# Mutating a minibinder against a Bifidobacterium HTH protein

The target is a DNA binding HTH domain-containing protein from Bifidobacterium.

Target sequence: MDSITTVNLLTTARLGVSHLHTAQMGISMQSMDSMKYSATVAKRVDKALSSAKFSVSEASEKSGIPRVTLTRRLRYPASSPFTVRELHQIAEAIGCDVSEFFVRDKKS

Starting binder sequence: MKKIVKEIFGGQPDEMLKTMESVLKKLAKIEDGELREKTVDHILKIFWPQLENPEEAKQRILKALN

Structure prediction before any mutation:
């Protein structure tokens, strides 16, 4: 039975503290890459809000995303990533294309 | 592109299908094939976690983008 699936996130990410470290090696590289991309998307959302001069409260009201949820997405994107639906709602609220959050900015 | 989006995301509202079509069109413009594939993979796994078979969806999308 392949062991790569199950307890990957449940053990500590820290070395030397846990007796279960033999199962940890398979999750670290993929998790770091995904965490980086989720954080990149959140940074792009934050930049777009700033450029459109939206506060988090205004973005929450216009997008329909609860303020607590929106704040969590922006502050902790690795553990609480945006959904595509939420990104769509924000893009509609501020008048930008949702693809801007997923694909590199073409200009500076 | 529309056909692939409907096959993969068919249970979603029309506006979400249009959203995904727009995203995929922009991804098709990425010249770096490795970056394009990585971006598709991240979108499906991180931002659309309810997909039943994200690896199959990824392969179908990448094939359509070639």
């Amino acid at each position: 039975m392949d062991s790569i699936t199950t307890v990957n996130l449940l053990t500590t990410a820290r070395l030397g503290v846990s007796h279960l470290h033999t199962a940890q090696m398979g999750i670290s590289m993929q998790s770091m890459d995904s965490m980086k991309y989720s954080a990149t998307v959140a940074k792009r959302v934050d930049k777009a809000l700033s450029s459109a001069k939206f506060s988090v409260s205004e973005a929450s009201e216009k997008s329909g995303i609860p303020r607590v949820t929106l704040t969590r997405r922006l502050r902790y994107p690795a553990s609480s990533p945006f959904t595509v639906r939420e990104l769509h709602q924000i893009a509609e609220a501020i008048g930008c294309d949702v693809s801007e959050f997923f694909v590199r900015d073409k200009k500076s | 592109m529309k056909k692939i989006v409907k096959e993969i995301f068919g249970g979603q509202p029309d506006e979400m299908l249009k959203t995904m079509e727009s995203v995929l069109k922009k991804l098709a413009k990425i010249e770096d094939g490795e970056l394009r594939e990585k971006t598709v993979d991240h979108i499906l796994k991180i931002f659309w976690p309810q997909l039943e078979n994200p690896e199959e969806a990824k392969q179908r999308i990448l094939k359509a983008l070639n």

All structures and binding effects described here are computed, and only experiments could confirm them.

## 1. p.His42Ala

Computed binding holds steady with p.His42Ala, in the binder's third helix, so the starting design remains the running best. Histidine hydrogen-bonds to target Asp33 and rests against both Asp33 and Tyr37, whereas alanine keeps only the Tyr37 contact. The hydrogen bond appears to bring little net benefit.

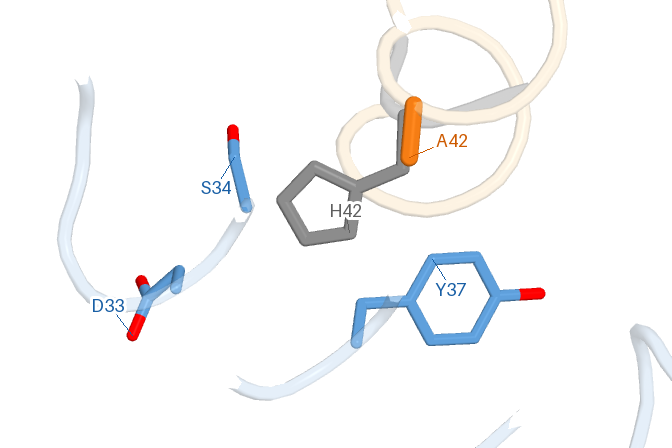
The p.His42Ala site, with the old side chain gray, the new one orange, and target Asp33, Ser34 and Tyr37 blue. Throughout, dashed lines are the polar contacts of just the one model drawn; the discussion ignores those that don't recur across predictions.

## 2. p.Ile43Ala

The neighboring mutation, p.Ile43Ala, is computed to be unfavorable and is set aside. Isoleucine lies against target Phe102, and alanine is probably too short to cover that ring. The mutant has no reliable modelled placement on the target, so its contacts are unknown.

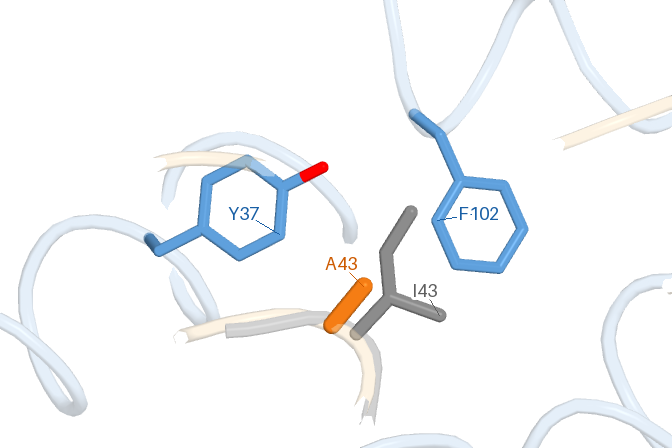
The p.Ile43Ala site with target Tyr37 and Phe102.

## 3. p.Thr19Ile

In the binder's second helix, p.Thr19Ile leaves computed binding about the same and is not kept. Threonine hydrogen-bonds to target His88 and touches Val98. Isoleucine touches both without the bond, suggesting that nonpolar contact can stand in for the polar one.

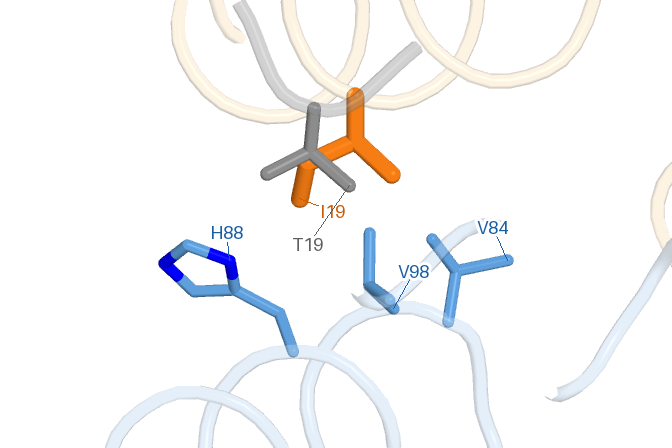
The p.Thr19Ile site with target Val84, His88 and Val98.

## 4. p.Val23Pro

With p.Val23Pro, computed binding goes down sharply, and the mutant is dropped. Valine extends from the second helix to meet target Ser99 and Phe102. No dependable complex is predicted for the mutant, but proline lacks the backbone NH used in helical hydrogen bonding and may distort this segment.

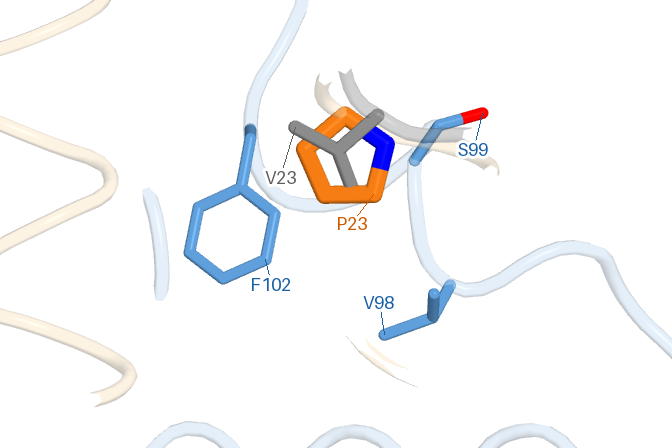
The p.Val23Pro mutant overlaid on the earlier design's pose, beside target Val98, Ser99 and Phe102.

## 5. p.Val23His

The p.Val23His mutant is far less likely to bind, by the model, so valine stays. How this mutant would sit on the target is uncertain. A rigid, polar ring plausibly fits poorly where valine meets target Phe102.

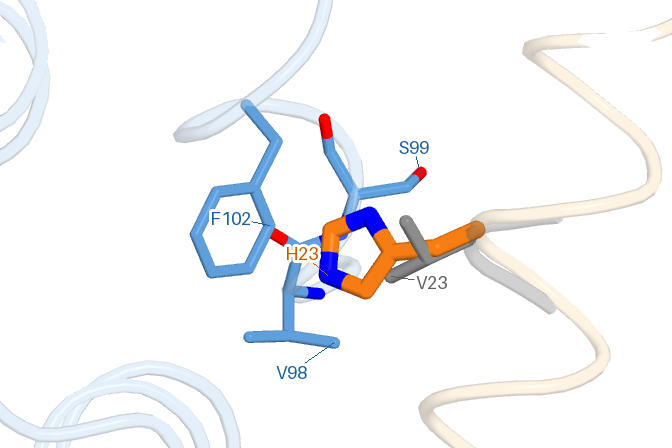
The p.Val23His mutant overlaid on the earlier design's pose, beside target Val98, Ser99 and Phe102.

## 6. p.Val23Trp

At the same position, p.Val23Trp is computed to be strongly unfavorable and is discarded. Again the model finds no trustworthy arrangement. Tryptophan offers ample nonpolar surface, but its fused rings may be too bulky for the space beside target Ser99 and Phe102.

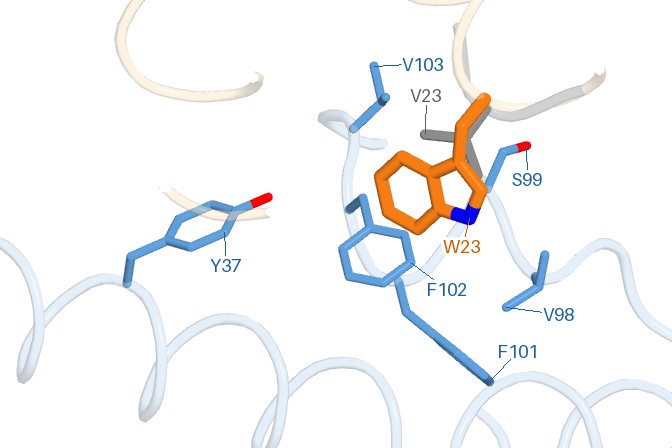
The p.Val23Trp mutant overlaid on the earlier design's pose, among target Tyr37, Val98, Ser99, Phe101, Phe102 and Val103.

## 7. p.Val23Met

Computed binding is essentially unchanged by p.Val23Met, and the running best keeps valine. Methionine preserves the contacts with target Ser99 and Phe102. Because it is larger than valine, size alone cannot explain this series. The site seems to accept a nonpolar chain that can bend to fit, while rigid rings fare badly.

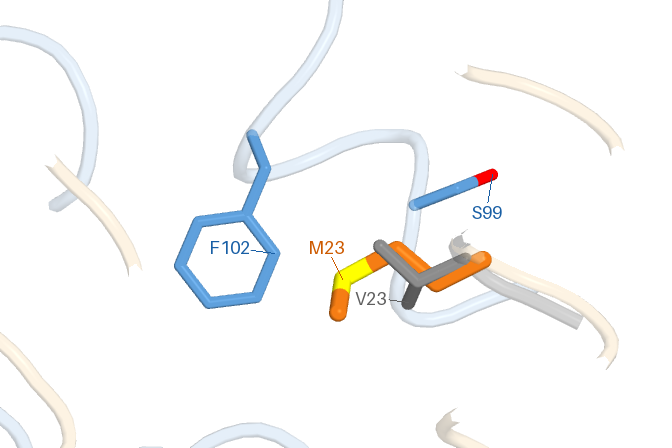
The p.Val23Met site with target Ser99 and Phe102, the old binder overlaid on the new pose.

## 8. p.Glu15Arg

Reversing a second-helix charge with p.Glu15Arg is computed to be neutral, so it is not adopted. Both side chains touch target His88. Glutamate sits near the negative target Glu92, while arginine sits near the positive target Arg85, so one repulsion may simply replace another.

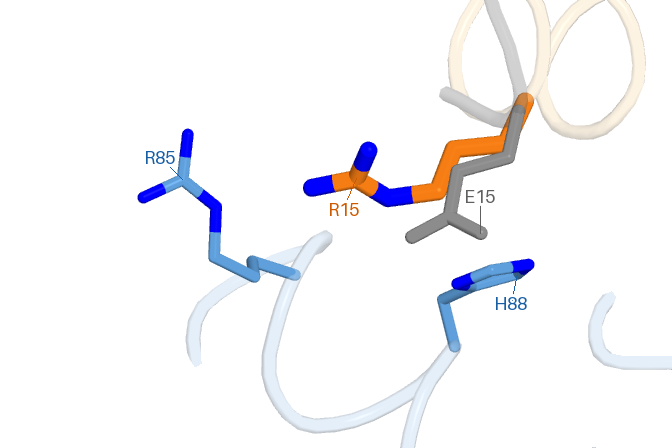
The p.Glu15Arg site with target Arg85 and His88.

## 9. p.Phe47Gly

The p.Phe47Gly mutant is about as likely to bind as the running best, by the model, and is not carried forward. At the end of the third helix, phenylalanine contacts target Tyr37, Ser38, Val41, Phe82, Leu87 and Phe102. Glycine retains only a backbone hydrogen bond to target Val84.

New contacts may compensate, including a salt bridge from binder Lys26 to target Asp97 and binder Pro49 meeting target Thr83. Still, the contacts do not fully explain why losing the ring costs so little.

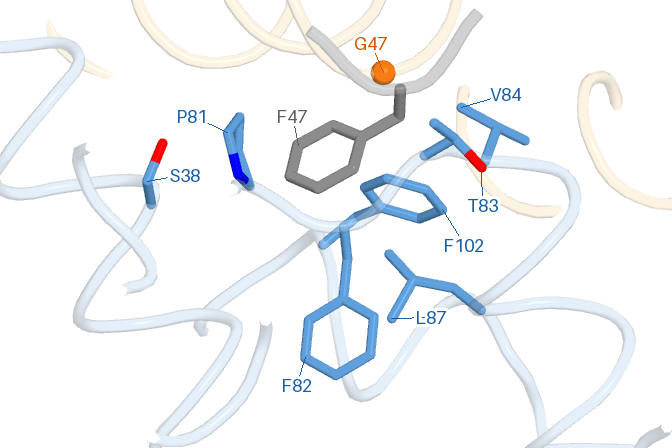
The p.Phe47Gly site with target Ser38, Pro81, Phe82, Thr83, Val84, Leu87 and Phe102.

## 10. p.His42Leu

Computed binding goes up greatly with p.His42Leu, and this mutant becomes the running best. Leucine gives up the hydrogen bond to target Asp33 but still lies against Asp33 and Tyr37, and now reaches Ser34. Binder Ile43 also gains contact with target Tyr37. Farther away, binder Thr19 loses its bond to target His88 and meets Val84.

Alanine removed the same Asp33 bond without benefit, so the gain probably comes from leucine's larger nonpolar surface fitting this patch.

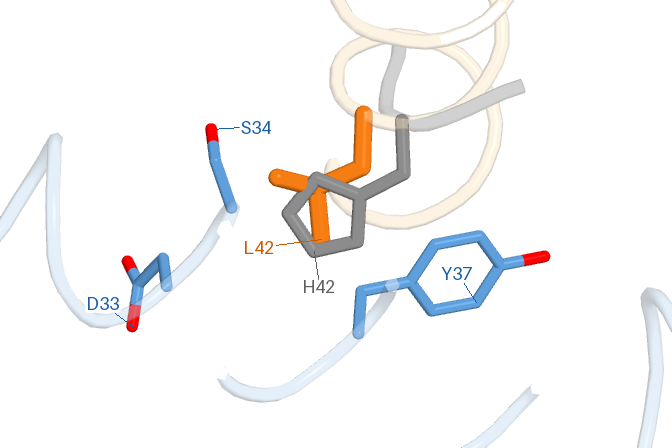
The p.His42Leu site with target Asp33, Ser34 and Tyr37.

## 11. p.Met16Asp

Added to the Leu42 design, p.Met16Asp is computed to be unfavorable and is left out. Methionine reaches from the second helix across target Val84, Arg85 and His88, whereas aspartate touches only Val84. The short carboxylate forms no salt bridge with Arg85, and likely loses useful surface while being costly to shield from water.

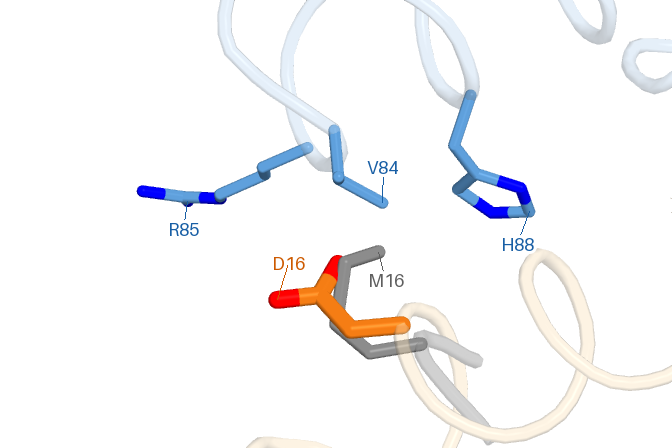
The p.Met16Asp site with target Val84, Arg85 and His88.

## 12. p.Lys26Gly

By the model, p.Lys26Gly makes the design much less likely to bind, so lysine is retained. In the running best, this second-helix residue lies along target Ser99 and Val103 and forms a salt bridge with Asp105. Glycine merely grazes Val103. Lost packing, lost charge pairing and glycine's tendency to loosen helices could all contribute.

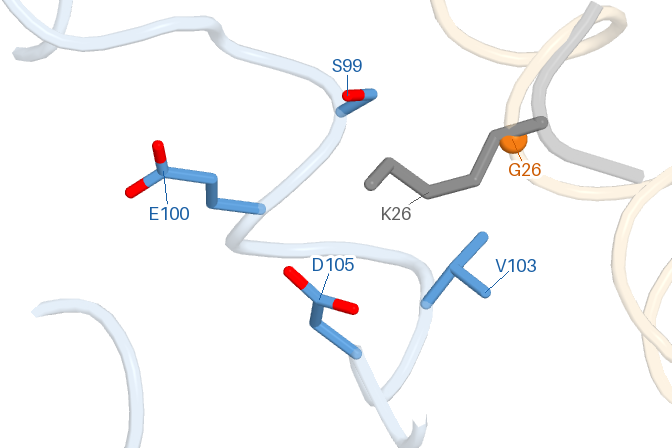
The p.Lys26Gly site with target Ser99, Glu100, Val103 and Asp105.

## 13. p.Leu35Glu

The third-helix mutation p.Leu35Glu is computed to be favorable and joins Leu42 in the running best. Leucine at position 35 has no consistent contact with the target, while glutamate forms a salt bridge with target Arg104. Giving an unused position a complementary charge is the likely source of the gain.

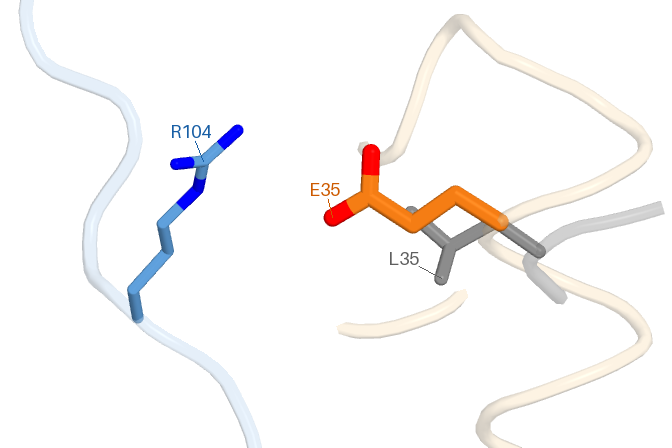
The p.Leu35Glu site with target Arg104.

## 14. p.Ile46Thr

Computed binding stays about level with p.Ile46Thr, leaving the running best as it is. From the third helix, isoleucine touches target Ser34, Tyr37 and Pro81. Threonine keeps Tyr37 and hydrogen-bonds to Ser34. Elsewhere, binder Ser22 loses its hydrogen bond to target Asp97, and binder Lys38 its salt bridge to target Asp33, so gains and losses may cancel.

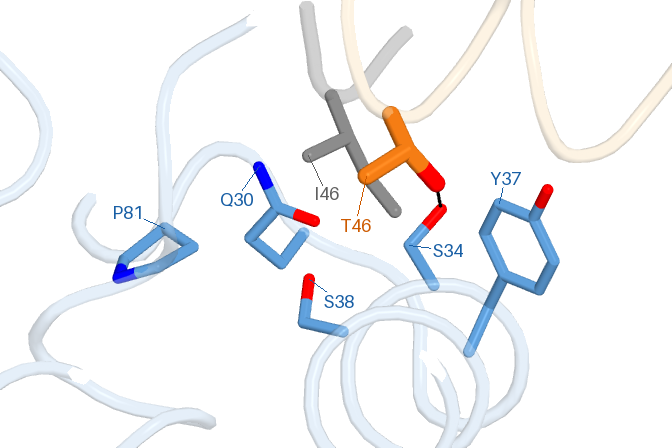
The p.Ile46Thr site with target Gln30, Ser34, Tyr37, Ser38 and Pro81.

## 15. p.Ile30Leu

With p.Ile30Leu, computed binding goes up, and the mutation enters the running best alongside Glu35 and Leu42. In the loop between the second and third helices, isoleucine touches only target Val103. Leucine reaches Arg104 too, and binder Glu35 now rests against that arginine as well as pairing with its charge. The two isomers differ in branching, so shape is the probable explanation.

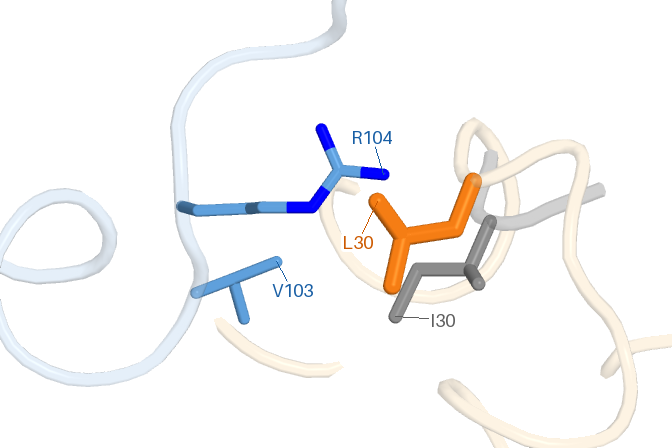
The p.Ile30Leu site with target Val103 and Arg104.

## 16. p.Phe47Pro

Computed binding goes down steeply with p.Phe47Pro, which is rejected. In the running best, phenylalanine contacts target Thr83, Val84, Leu87 and Phe102, but proline makes no lasting contact. Binder Thr39 and Ile46 also lose hold of target Tyr37. Since glycine was tolerated here, although in an earlier background, proline probably disturbs the third helix in addition to removing the aromatic ring.

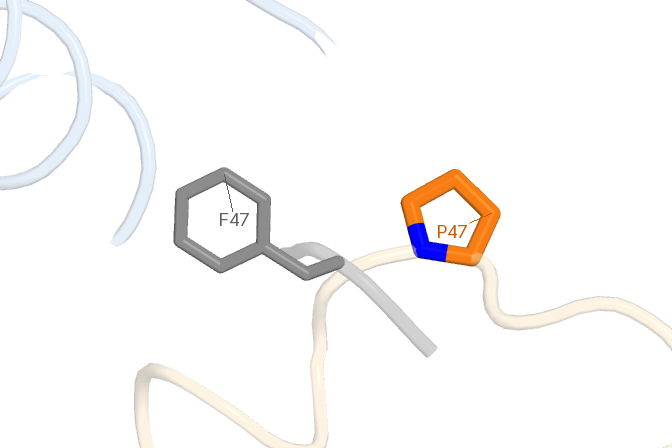
The p.Phe47Pro site, the old binder overlaid on the new pose, with no target residue near enough to draw.

## What the predictions favor

The best design overall carries p.Ile30Leu/p.Leu35Glu/p.His42Leu. By the model, it is far more likely to bind than the starting design, and its interface is predicted with confidence.

Final binder sequence: MKKIVKEIFGGQPDEMLKTMESVLKKLAKLEDGEEREKTVDLILKIFWPQLENPEEAKQRILKALN

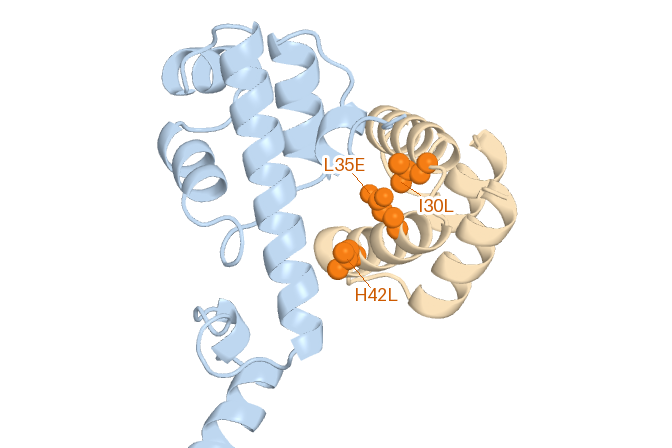
The whole final complex, with the target pale blue, the binder pale orange, and side chains that differ from the start as orange spheres.

The predictions favor well-fitted nonpolar side chains on the binder's second and third helices and the loop between them. Binder Leu42 suits the patch at target Asp33, Ser34 and Tyr37, while binder Ile43 spans target Tyr37 and Phe102. Binder position 23 accepts valine or methionine against target Phe102. Binder Met16 covers target Val84, Arg85 and His88, and binder Leu30 reaches target Val103 and Arg104.

They also favor complementary charges along the target's loop, with binder Glu35 facing target Arg104 and binder Lys26 facing target Asp105. Binder positions 15, 19 and 46 each tolerate the one alternative tried.

The changes to avoid in the binder, by these predictions, are proline at 23 or 47, histidine or tryptophan at 23, and short replacements that give up contact: aspartate at 16, glycine at 26 and alanine at 43.